A phenylalanine near the start of a helix, flanked by polar and acidic neighbours, marks this site on the nucleotide-binding protein Veis_3464. The designs facing it are helical minibinders of 89 residues.

Target sequence: MPSFDTVCEANLVDVRNAVENTAKEIATRFDFKGTAASITIQEREITLIGDADFQLTQIEDVLRNKLTKRSVDVRFLDIGEVRKIGGDKVKQLLKVRSGIESELARKIQKLLKDSKLKVQGAIQEDKVRVTGAKRDDLQAAMALIRKEVTDVPLSFDNFRD

Starting binder: DRLMELIKDFRKEGIDYFLLVKSLERFVERKLEEWKGLSKEEIKRRYKKLAKKNIKLGSKNIKDEKTRKEYKKLMKEKFDLFYNYFLEN

This is the structural model for those sequences.
């Protein structure tokens, strides 16, 4: 029976490269010179440091540009709160989203059910598998999911007949 | 011409004009949203202090005096513009 998987996965190699390029740009800019401005990444956690809140926003926007240049959707970034740390510095954590959370998965499943499309959405850990008898129904399901779920980046893979 | 000269002056100091303005817009929007439960007087007081601090920090290491003055003028104008836009709308 034809199927596809709905997934939320970022290319971590591209993310790490974007962070590295962001760090290089920060090292050369006058408005960061002599400040604590920095960006690092460990696994899926990106850490921003600065001397002021605006510096964190500036670093974030440089990162967004580098991500976009590498075709990484900026919605993968989960923007944490700004926190004060010692030495009059500020810190902010950005987490790279991975997988479809249970609440979103149930929302997708309900969306497909309410659509009257002849498809079924099955929740499989961190993804939603959509099955149907007709390719046209699967294509309509993909279009519906793209249209209605806009707050996280979703992609479709593992197409099966 | 006049904008193009500003962009060139900023670039010599390593400043991307368009990214700077975009970052400021996003920054102001988020700050005013964070403060939306406060009185207008308290928001104005916090905003004035915030703008002064960030303009001073951002201009501190600009080497060229003309460019430093242009930066301060631009940032004051944009802080005022975005404050009025987001707070009044």
């Amino acid at each position: 029976m034809p199927s596809f998987d709905t997934v939320c996965e970022a290319n971590l190699v591209d993310v790490r490269n974007a962070v590295e390029n962001t760090a290089k740009e920060i090292a050369t800019r006058f408005d960061f010179k002599g400040t604590a401005a920095s960006i690092t990444i460990q696994e899926r956690e990106i850490t921003l440091i600065g001397d002021a809140d605006f510096q964190l926003t500036q670093i974030e926007d440089v990162l967004r540009n580098k991500l976009t240049k590498r075709s990484v959707d900026v919605r993968f970034l989960d923007i944490g709160e700004v926190r004060k740390i010692g030495g009059d510095k500020v810190k902010q954590l950005l987490k790279v989203r991975s997988g479809i959370e249970s609440e979103l998965a149930r929302k997708i499943q309900k969306l497909l059910k309410d659509s009257k499309l002849k498809v079924q959405g099955a929740i499989q850990e961190d993804k939603v598998r959509v099955t149907g008898a007709k390719r046209d129904d699967l294509q309509a399901a993909m279009a519906l999911i793209r249209k209605e779920v806009t707050d996280v980046p979703l992609s479709f893979d593992n197409f099966r007949d | 011409d006049r904008l193009m000269e500003l962009i060139k002056d900023f670039r010599k100091e390593g400043i991307d004009y368009f990214l700077l303005v975009k970052s400021l817009e996003r920054f102001v929007e988020r700050k005013l949203e964070e403060w939306k439960g406060l009185s207008k007087e308290e928001i104005k007081r916090r905003y004035k202090k915030l703008a002064k601090k960030n303009i001073k920090l951002g201009s501190k290491n600009i080497k060229d005096e003309k460019t430093r003055k242009e930066y301060k003028k631009l940032m004051k104008e944009k802080f005022d513009l975005f404050y009025n836009y987001f707070l009044e709308n």

Every structure and binding change here is a computational prediction, not an observation. Each variant is built on the incumbent, the best design so far, which changes only where stated. All substitutions are in the binder.

## Variant 1

Problem: True or false: p.Glu13Ile/p.Phe27Gln weakens predicted binding.

Solution: True, greatly, and no reliable pose emerges. In the incumbent, binder Glu13 touches target Phe30, and binder Phe27 lies against target Asp53, Phe54 and Thr57. Trading that broad ring for a polar amide may be costly, but neither substitution is tested alone.

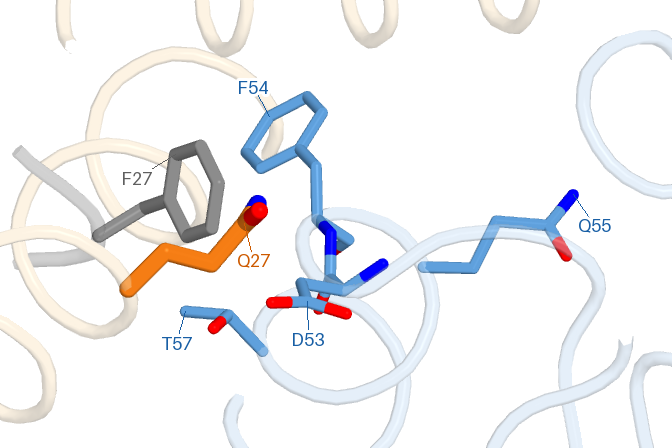
p.Phe27Gln overlaid on the earlier pose near target Asp53, Phe54, Gln55 and Thr57, with the old side chain gray, the new orange and the target blue. These views use one predicted model apiece and draw its polar contacts as dashes; the text follows the consensus of the predictions, so the two can differ.

## Variant 2

Problem: True or false: p.Lys63Gln would outperform the incumbent.

Solution: False, they are predicted to tie. Neutral glutamine removes a positive charge near target Lys33, but forms no lasting contact, and binder Ile15 and Ile62 lose touch with target Phe30.

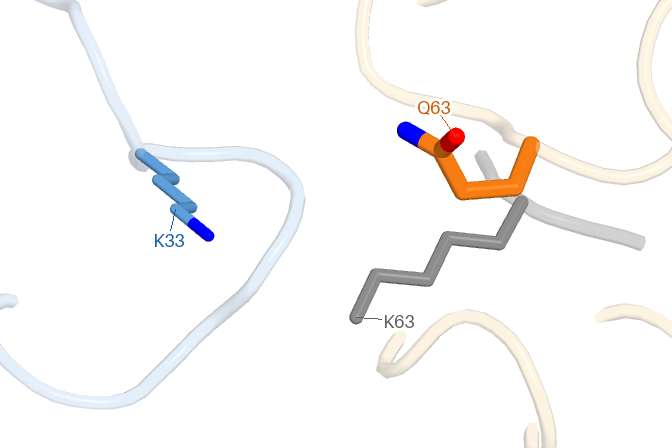
p.Lys63Gln beside target Lys33.

## Variant 3

Problem: What is the likely effect of p.Leu24Pro/p.Gly58Tyr?

Solution: A predicted loss in binding, with the pose uncertain. Binder Leu24 rests on target Phe54, while binder Gly58 grazes target Phe30 and Asp31. Proline may disrupt the binder's second helix, or tyrosine may crowd the interface.

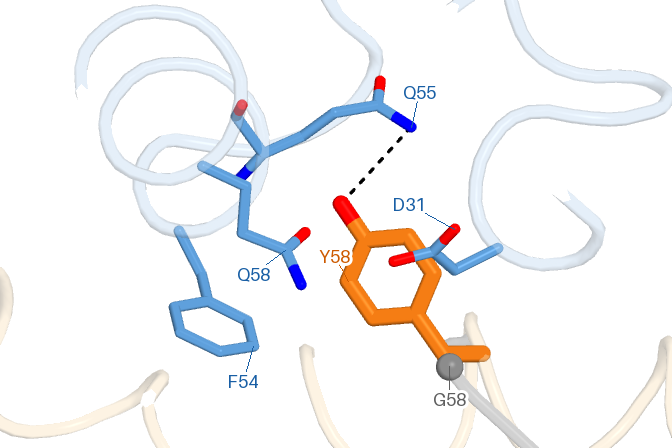
p.Gly58Tyr with target Asp31, Phe54, Gln55 and Gln58.

## Variant 4

Problem: Is p.Glu34Lys/p.Asn54Gln enhancing, neutral or detrimental?

Solution: Strongly detrimental to predicted affinity, with no trustworthy pose. Binder Asn54 touches target Phe54, whereas binder Glu34 has no persistent partner. The longer amide may fit poorly, though the charge reversal could also be responsible.

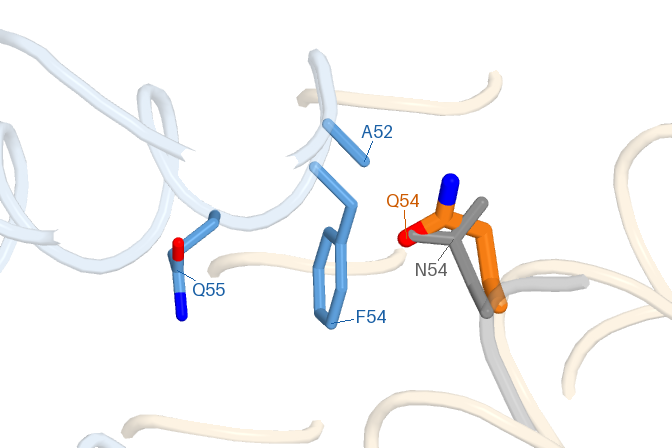
p.Asn54Gln with target Ala52, Phe54 and Gln55.

## Variant 5

Problem: Which binds more strongly, p.Asn54Glu or the incumbent?

Solution: The variant is predicted stronger and becomes the incumbent. Binder Glu54 keeps the contact with target Phe54 and adds hydrogen bonds to the backbone of target Asp53 and Phe54. These residues begin a helix, where free backbone NH groups welcome a carboxylate, so the glutamate probably acts as a cap. That seems to outweigh lost contacts with target Phe30 and Gln55.

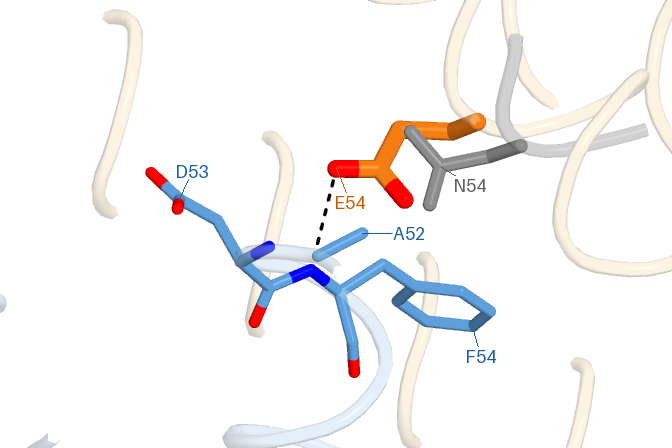
p.Asn54Glu with target Ala52, Asp53 and Phe54.

## Variant 6

Problem: True or false: p.Leu20Phe/p.Leu57Asn weakens predicted binding.

Solution: False, it hardly shifts. Binder Phe20 meets target Phe54 as leucine does, and binder Asn57 settles against target Asp51 and Ala52, which leucine only brushes. Binder Ser23 and Arg26 shed some contacts, perhaps cancelling any gain.

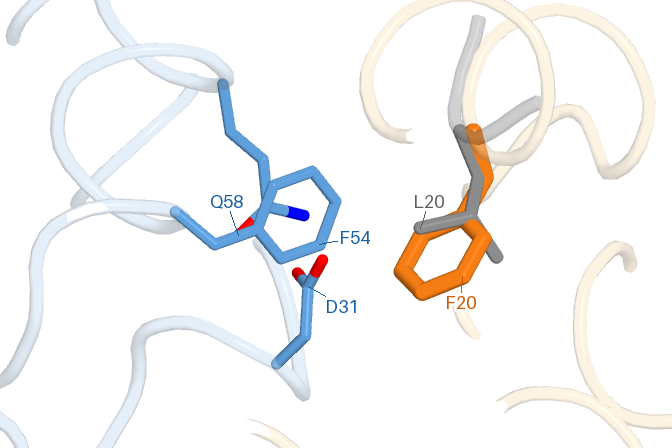
p.Leu20Phe with target Asp31, Phe54 and Gln58.

## Variant 7

Problem: True or false: p.Thr67Leu would outperform the incumbent.

Solution: False, the prediction is a tie. Neither side chain, on the binder's fourth helix, consistently reaches the target, so the added hydrophobic surface apparently goes unused.

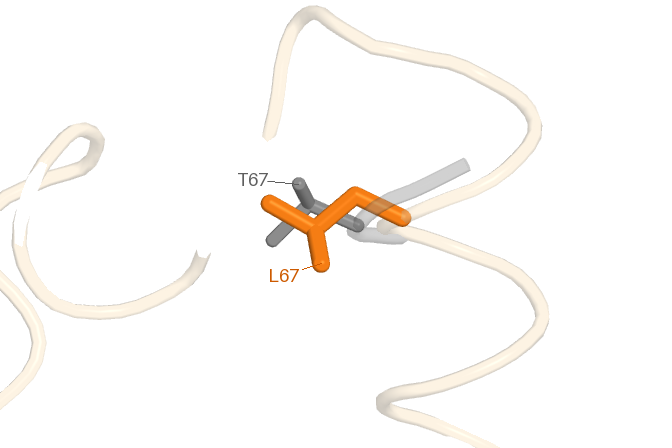
p.Thr67Leu, with the old binder overlaid on the new pose and no target residue close enough to draw.

## Variant 8

Problem: What is the likely effect of p.Asn61His?

Solution: No real change in predicted binding. This binder loop residue exchanges a hydrogen bond to the backbone of target Lys33 for contact with target Thr35, seemingly an even trade. Binder Lys31 also stops nestling against target Asp53.

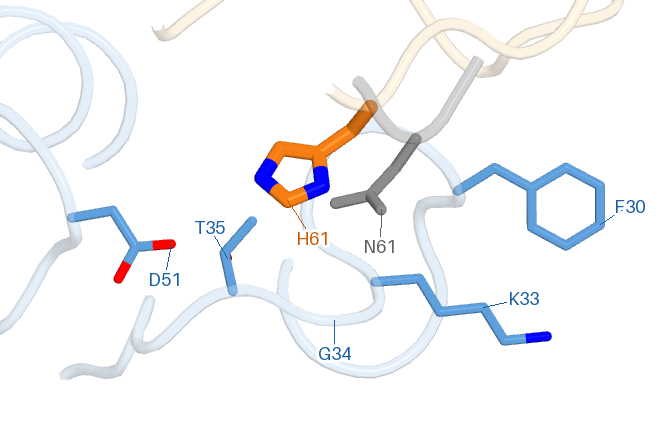
p.Asn61His with target Phe30, Lys33, Gly34, Thr35 and Asp51.

## Variant 9

Problem: Is p.Leu24Val enhancing, neutral or detrimental?

Solution: Neutral for predicted affinity. Valine still reaches target Phe54, suggesting that a smaller nonpolar side chain serves this edge of the ring equally well.

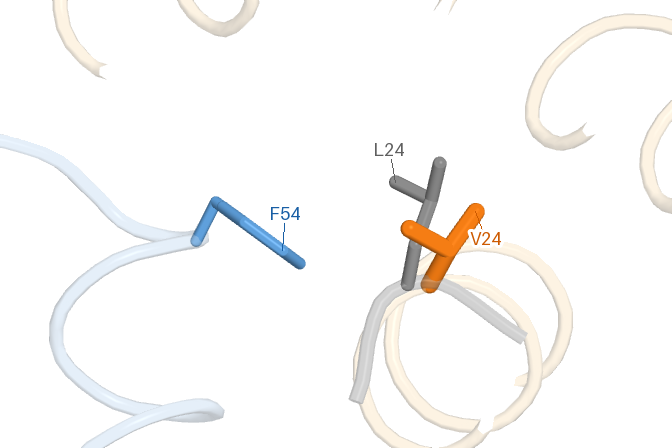
p.Leu24Val beside target Phe54.

## Variant 10

Problem: Which binds more strongly, p.Glu54Trp or the incumbent?

Solution: The incumbent, by a wide predicted margin, and the variant cannot be placed reliably. Tryptophan cannot accept the hydrogen bonds that glutamate takes from the backbone of target Asp53 and Phe54, and its bulk probably fits badly at the helix tip.

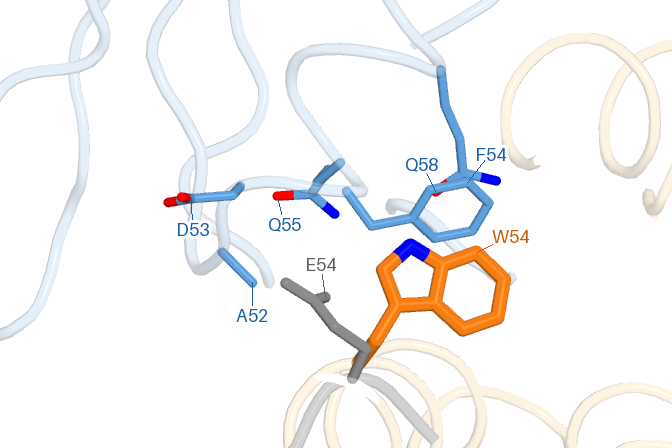
p.Glu54Trp overlaid on the earlier pose near target Ala52, Asp53, Phe54, Gln55 and Gln58.

## Variant 11

Problem: True or false: p.Glu13Met/p.Lys22Gln/p.Lys31Glu weakens predicted binding.

Solution: True, sharply. Binder residue 31 goes from a salt bridge with target Asp53 to facing it with the same charge, a plausible cause. However, binder residue 13 also loses a backbone hydrogen bond with target Phe30. Binder residue 22 only skims target Asp61 either way, and a new salt bridge from binder Arg26 to target Glu60 does not rescue the variant.

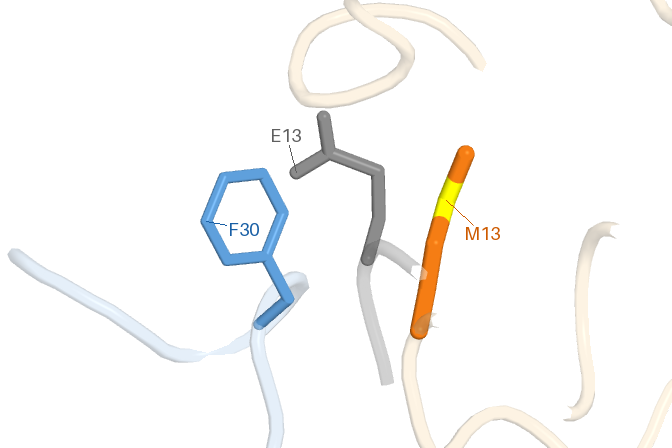
p.Glu13Met beside target Phe30.

## Variant 12

Problem: True or false: p.Lys31Arg would outperform the incumbent.

Solution: False, it is predicted to underperform. Arginine keeps the salt bridge with target Asp53 but not lysine's snug fit, and binder Asn61 loses its hydrogen bond to target Lys33. Shape appears to matter here as well as charge.

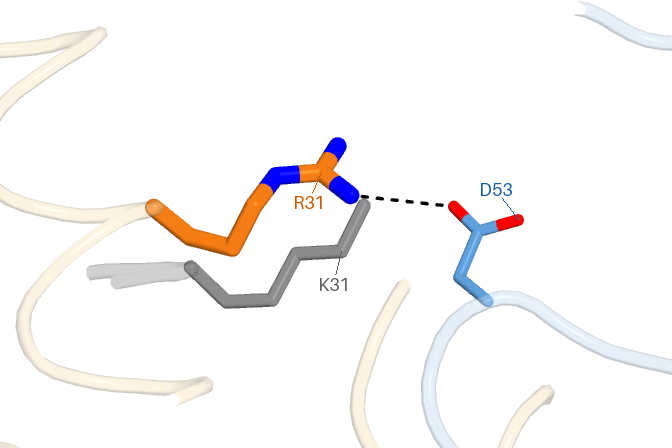
p.Lys31Arg beside target Asp53.

## Variant 13

Problem: What is the likely effect of p.Ile15Thr/p.Tyr17His/p.Leu57Asn?

Solution: A predicted gain, and all three substitutions enter the incumbent. The pose shifts: binder residue 15 leaves target Asp31, binder His17 reaches target Phe30, and binder Asn57 meets target Ala52. Binder Asp16 and Leu19 also engage the target loop carrying Arg29 and Phe30, while binder Arg26 and Lys31 lose some contacts. Better coverage of that loop may explain the gain, but no single substitution can be credited.

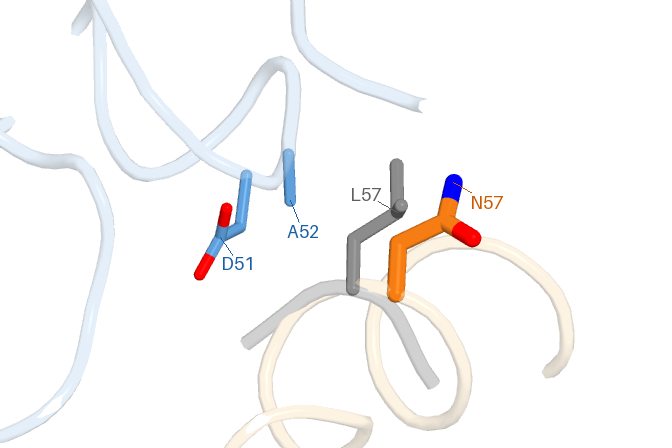
p.Leu57Asn near target Asp51 and Ala52, with the old binder overlaid on the new pose.

## Variant 14

Problem: Is p.Arg11Ala/p.Gly58Ser/p.Glu77Lys enhancing, neutral or detrimental?

Solution: Detrimental to predicted affinity. Binder residues 11 and 77 lack stable target partners before and after. Binder Ser58 adds a faint touch on target Gln55, and binder Lys60 slips off target Asp88. These small changes do not clearly explain the loss.

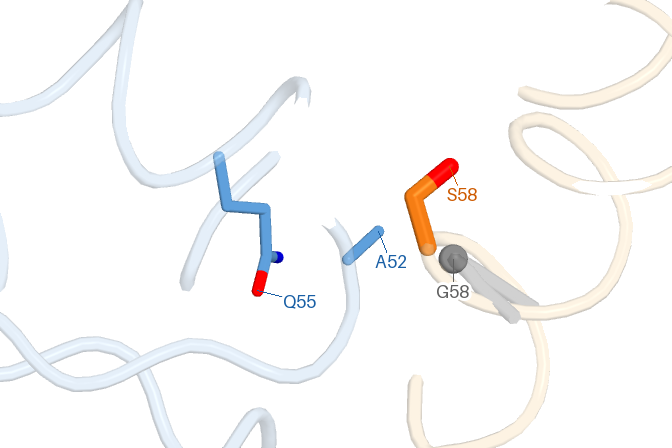
p.Gly58Ser with target Ala52 and Gln55.

## Variant 15

Problem: Which binds more strongly, p.Leu20Val/p.Phe27Ile or the incumbent?

Solution: The incumbent is predicted far stronger. As the pose shifts, binder Val20 gives up target Phe54 for Phe30, and binder Ile27 slides from target Asp53 toward Gln58 and Asp61. Binder Ser23 loses target Phe54, and binder Glu54 loses its hydrogen bond to target Asp53. Shrinking both side chains probably loosens the enclosure around the target's ring.

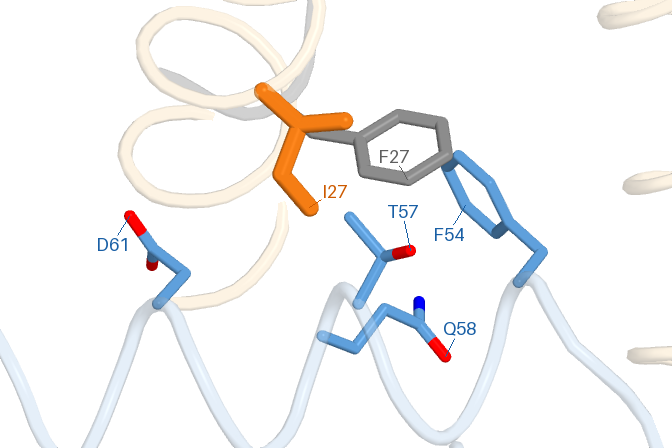
p.Phe27Ile near target Phe54, Thr57, Gln58 and Asp61, with the old binder overlaid on the new pose.

## Variant 16

Problem: True or false: p.Gly58Ser/p.Tyr71Leu weakens predicted binding.

Solution: False, it is predicted to strengthen, and the pair is carried forward. Binder Ser58 adds light contact with target Phe54 and Gln55, and binder Leu71 brushes target Phe30 and Asp31, where tyrosine has no regular partner. Binder Glu54 closes onto target Phe54, although contacts with target Arg29 and Asp88 disappear. The fit may be subtly better, but Ser58 also features in a losing variant, so its own contribution is unresolved.

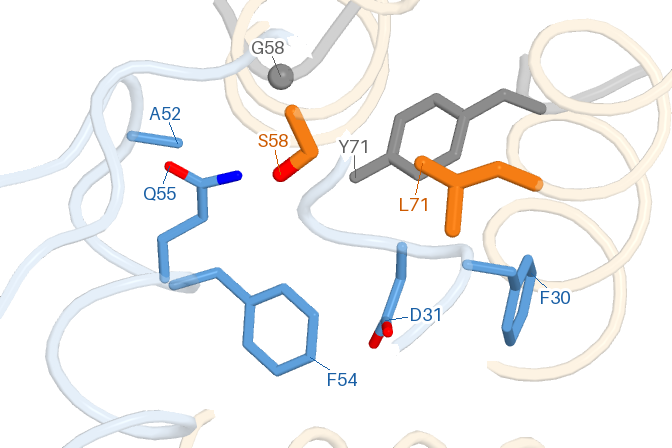
p.Gly58Ser/p.Tyr71Leu with target Phe30, Asp31, Ala52, Phe54 and Gln55.

## Variant 17

Problem: True or false: p.Glu70Asp would outperform the incumbent.

Solution: False, they are predicted to tie. The shorter acid keeps the charge and loses only a glancing contact with target Phe30, which apparently contributes little.

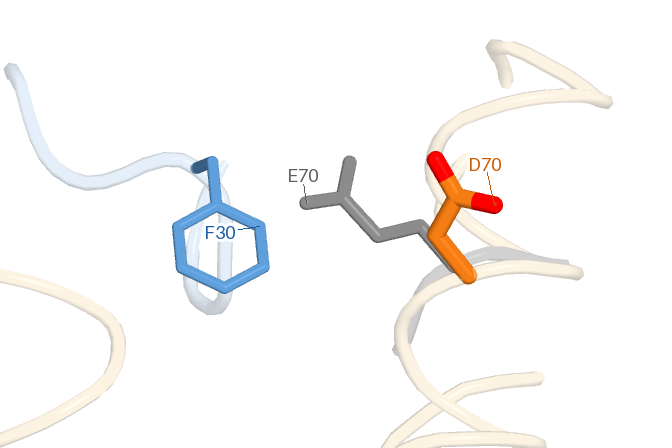
p.Glu70Asp beside target Phe30.

## What the target wants

The best design is variant 16, carrying p.Ile15Thr/p.Tyr17His/p.Asn54Glu/p.Leu57Asn/p.Gly58Ser/p.Tyr71Leu. It is predicted to bind far better than the start, with a confidently modelled interface.

Final binder: DRLMELIKDFRKEGTDHFLLVKSLERFVERKLEEWKGLSKEEIKRRYKKLAKKEIKNSSKNIKDEKTRKELKKLMKEKFDLFYNYFLEN

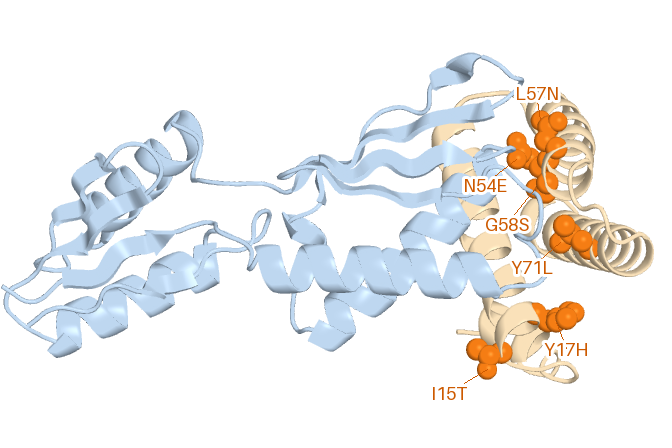
The final complex, with the target pale blue, the binder pale orange and side chains that differ from the start as orange spheres.

The predictions favor enclosing target Phe54 with binder Leu20, Leu24, Phe27 and Met75, alongside Ser23. Valine is tolerated at binder position 24, and apparently phenylalanine at 20, while both variants replacing Phe27 fare badly, each with a second substitution. The clearest single gain is glutamate at binder position 54, bonding to the backbone at the start of the target helix.

Around this core, the favored design pairs positive binder Arg26 and Arg30 with target Glu60, and Arg26 and Ser23 with target Asp61. Binder Asp16, His17 and Thr67 cover target Phe30, while binder Asn57 and Asn61 meet target Ala52 and Asp51. These contacts are mostly untested individually.

The predictions argue against tryptophan at binder position 54 and against arginine in place of Lys31, although that lysine has no persistent contact in the final model. Less certainly, they disfavor an acid facing target Asp53 from position 31, proline at 24 combined with tyrosine at 58, and shrinking the side chains at 20 and 27 together.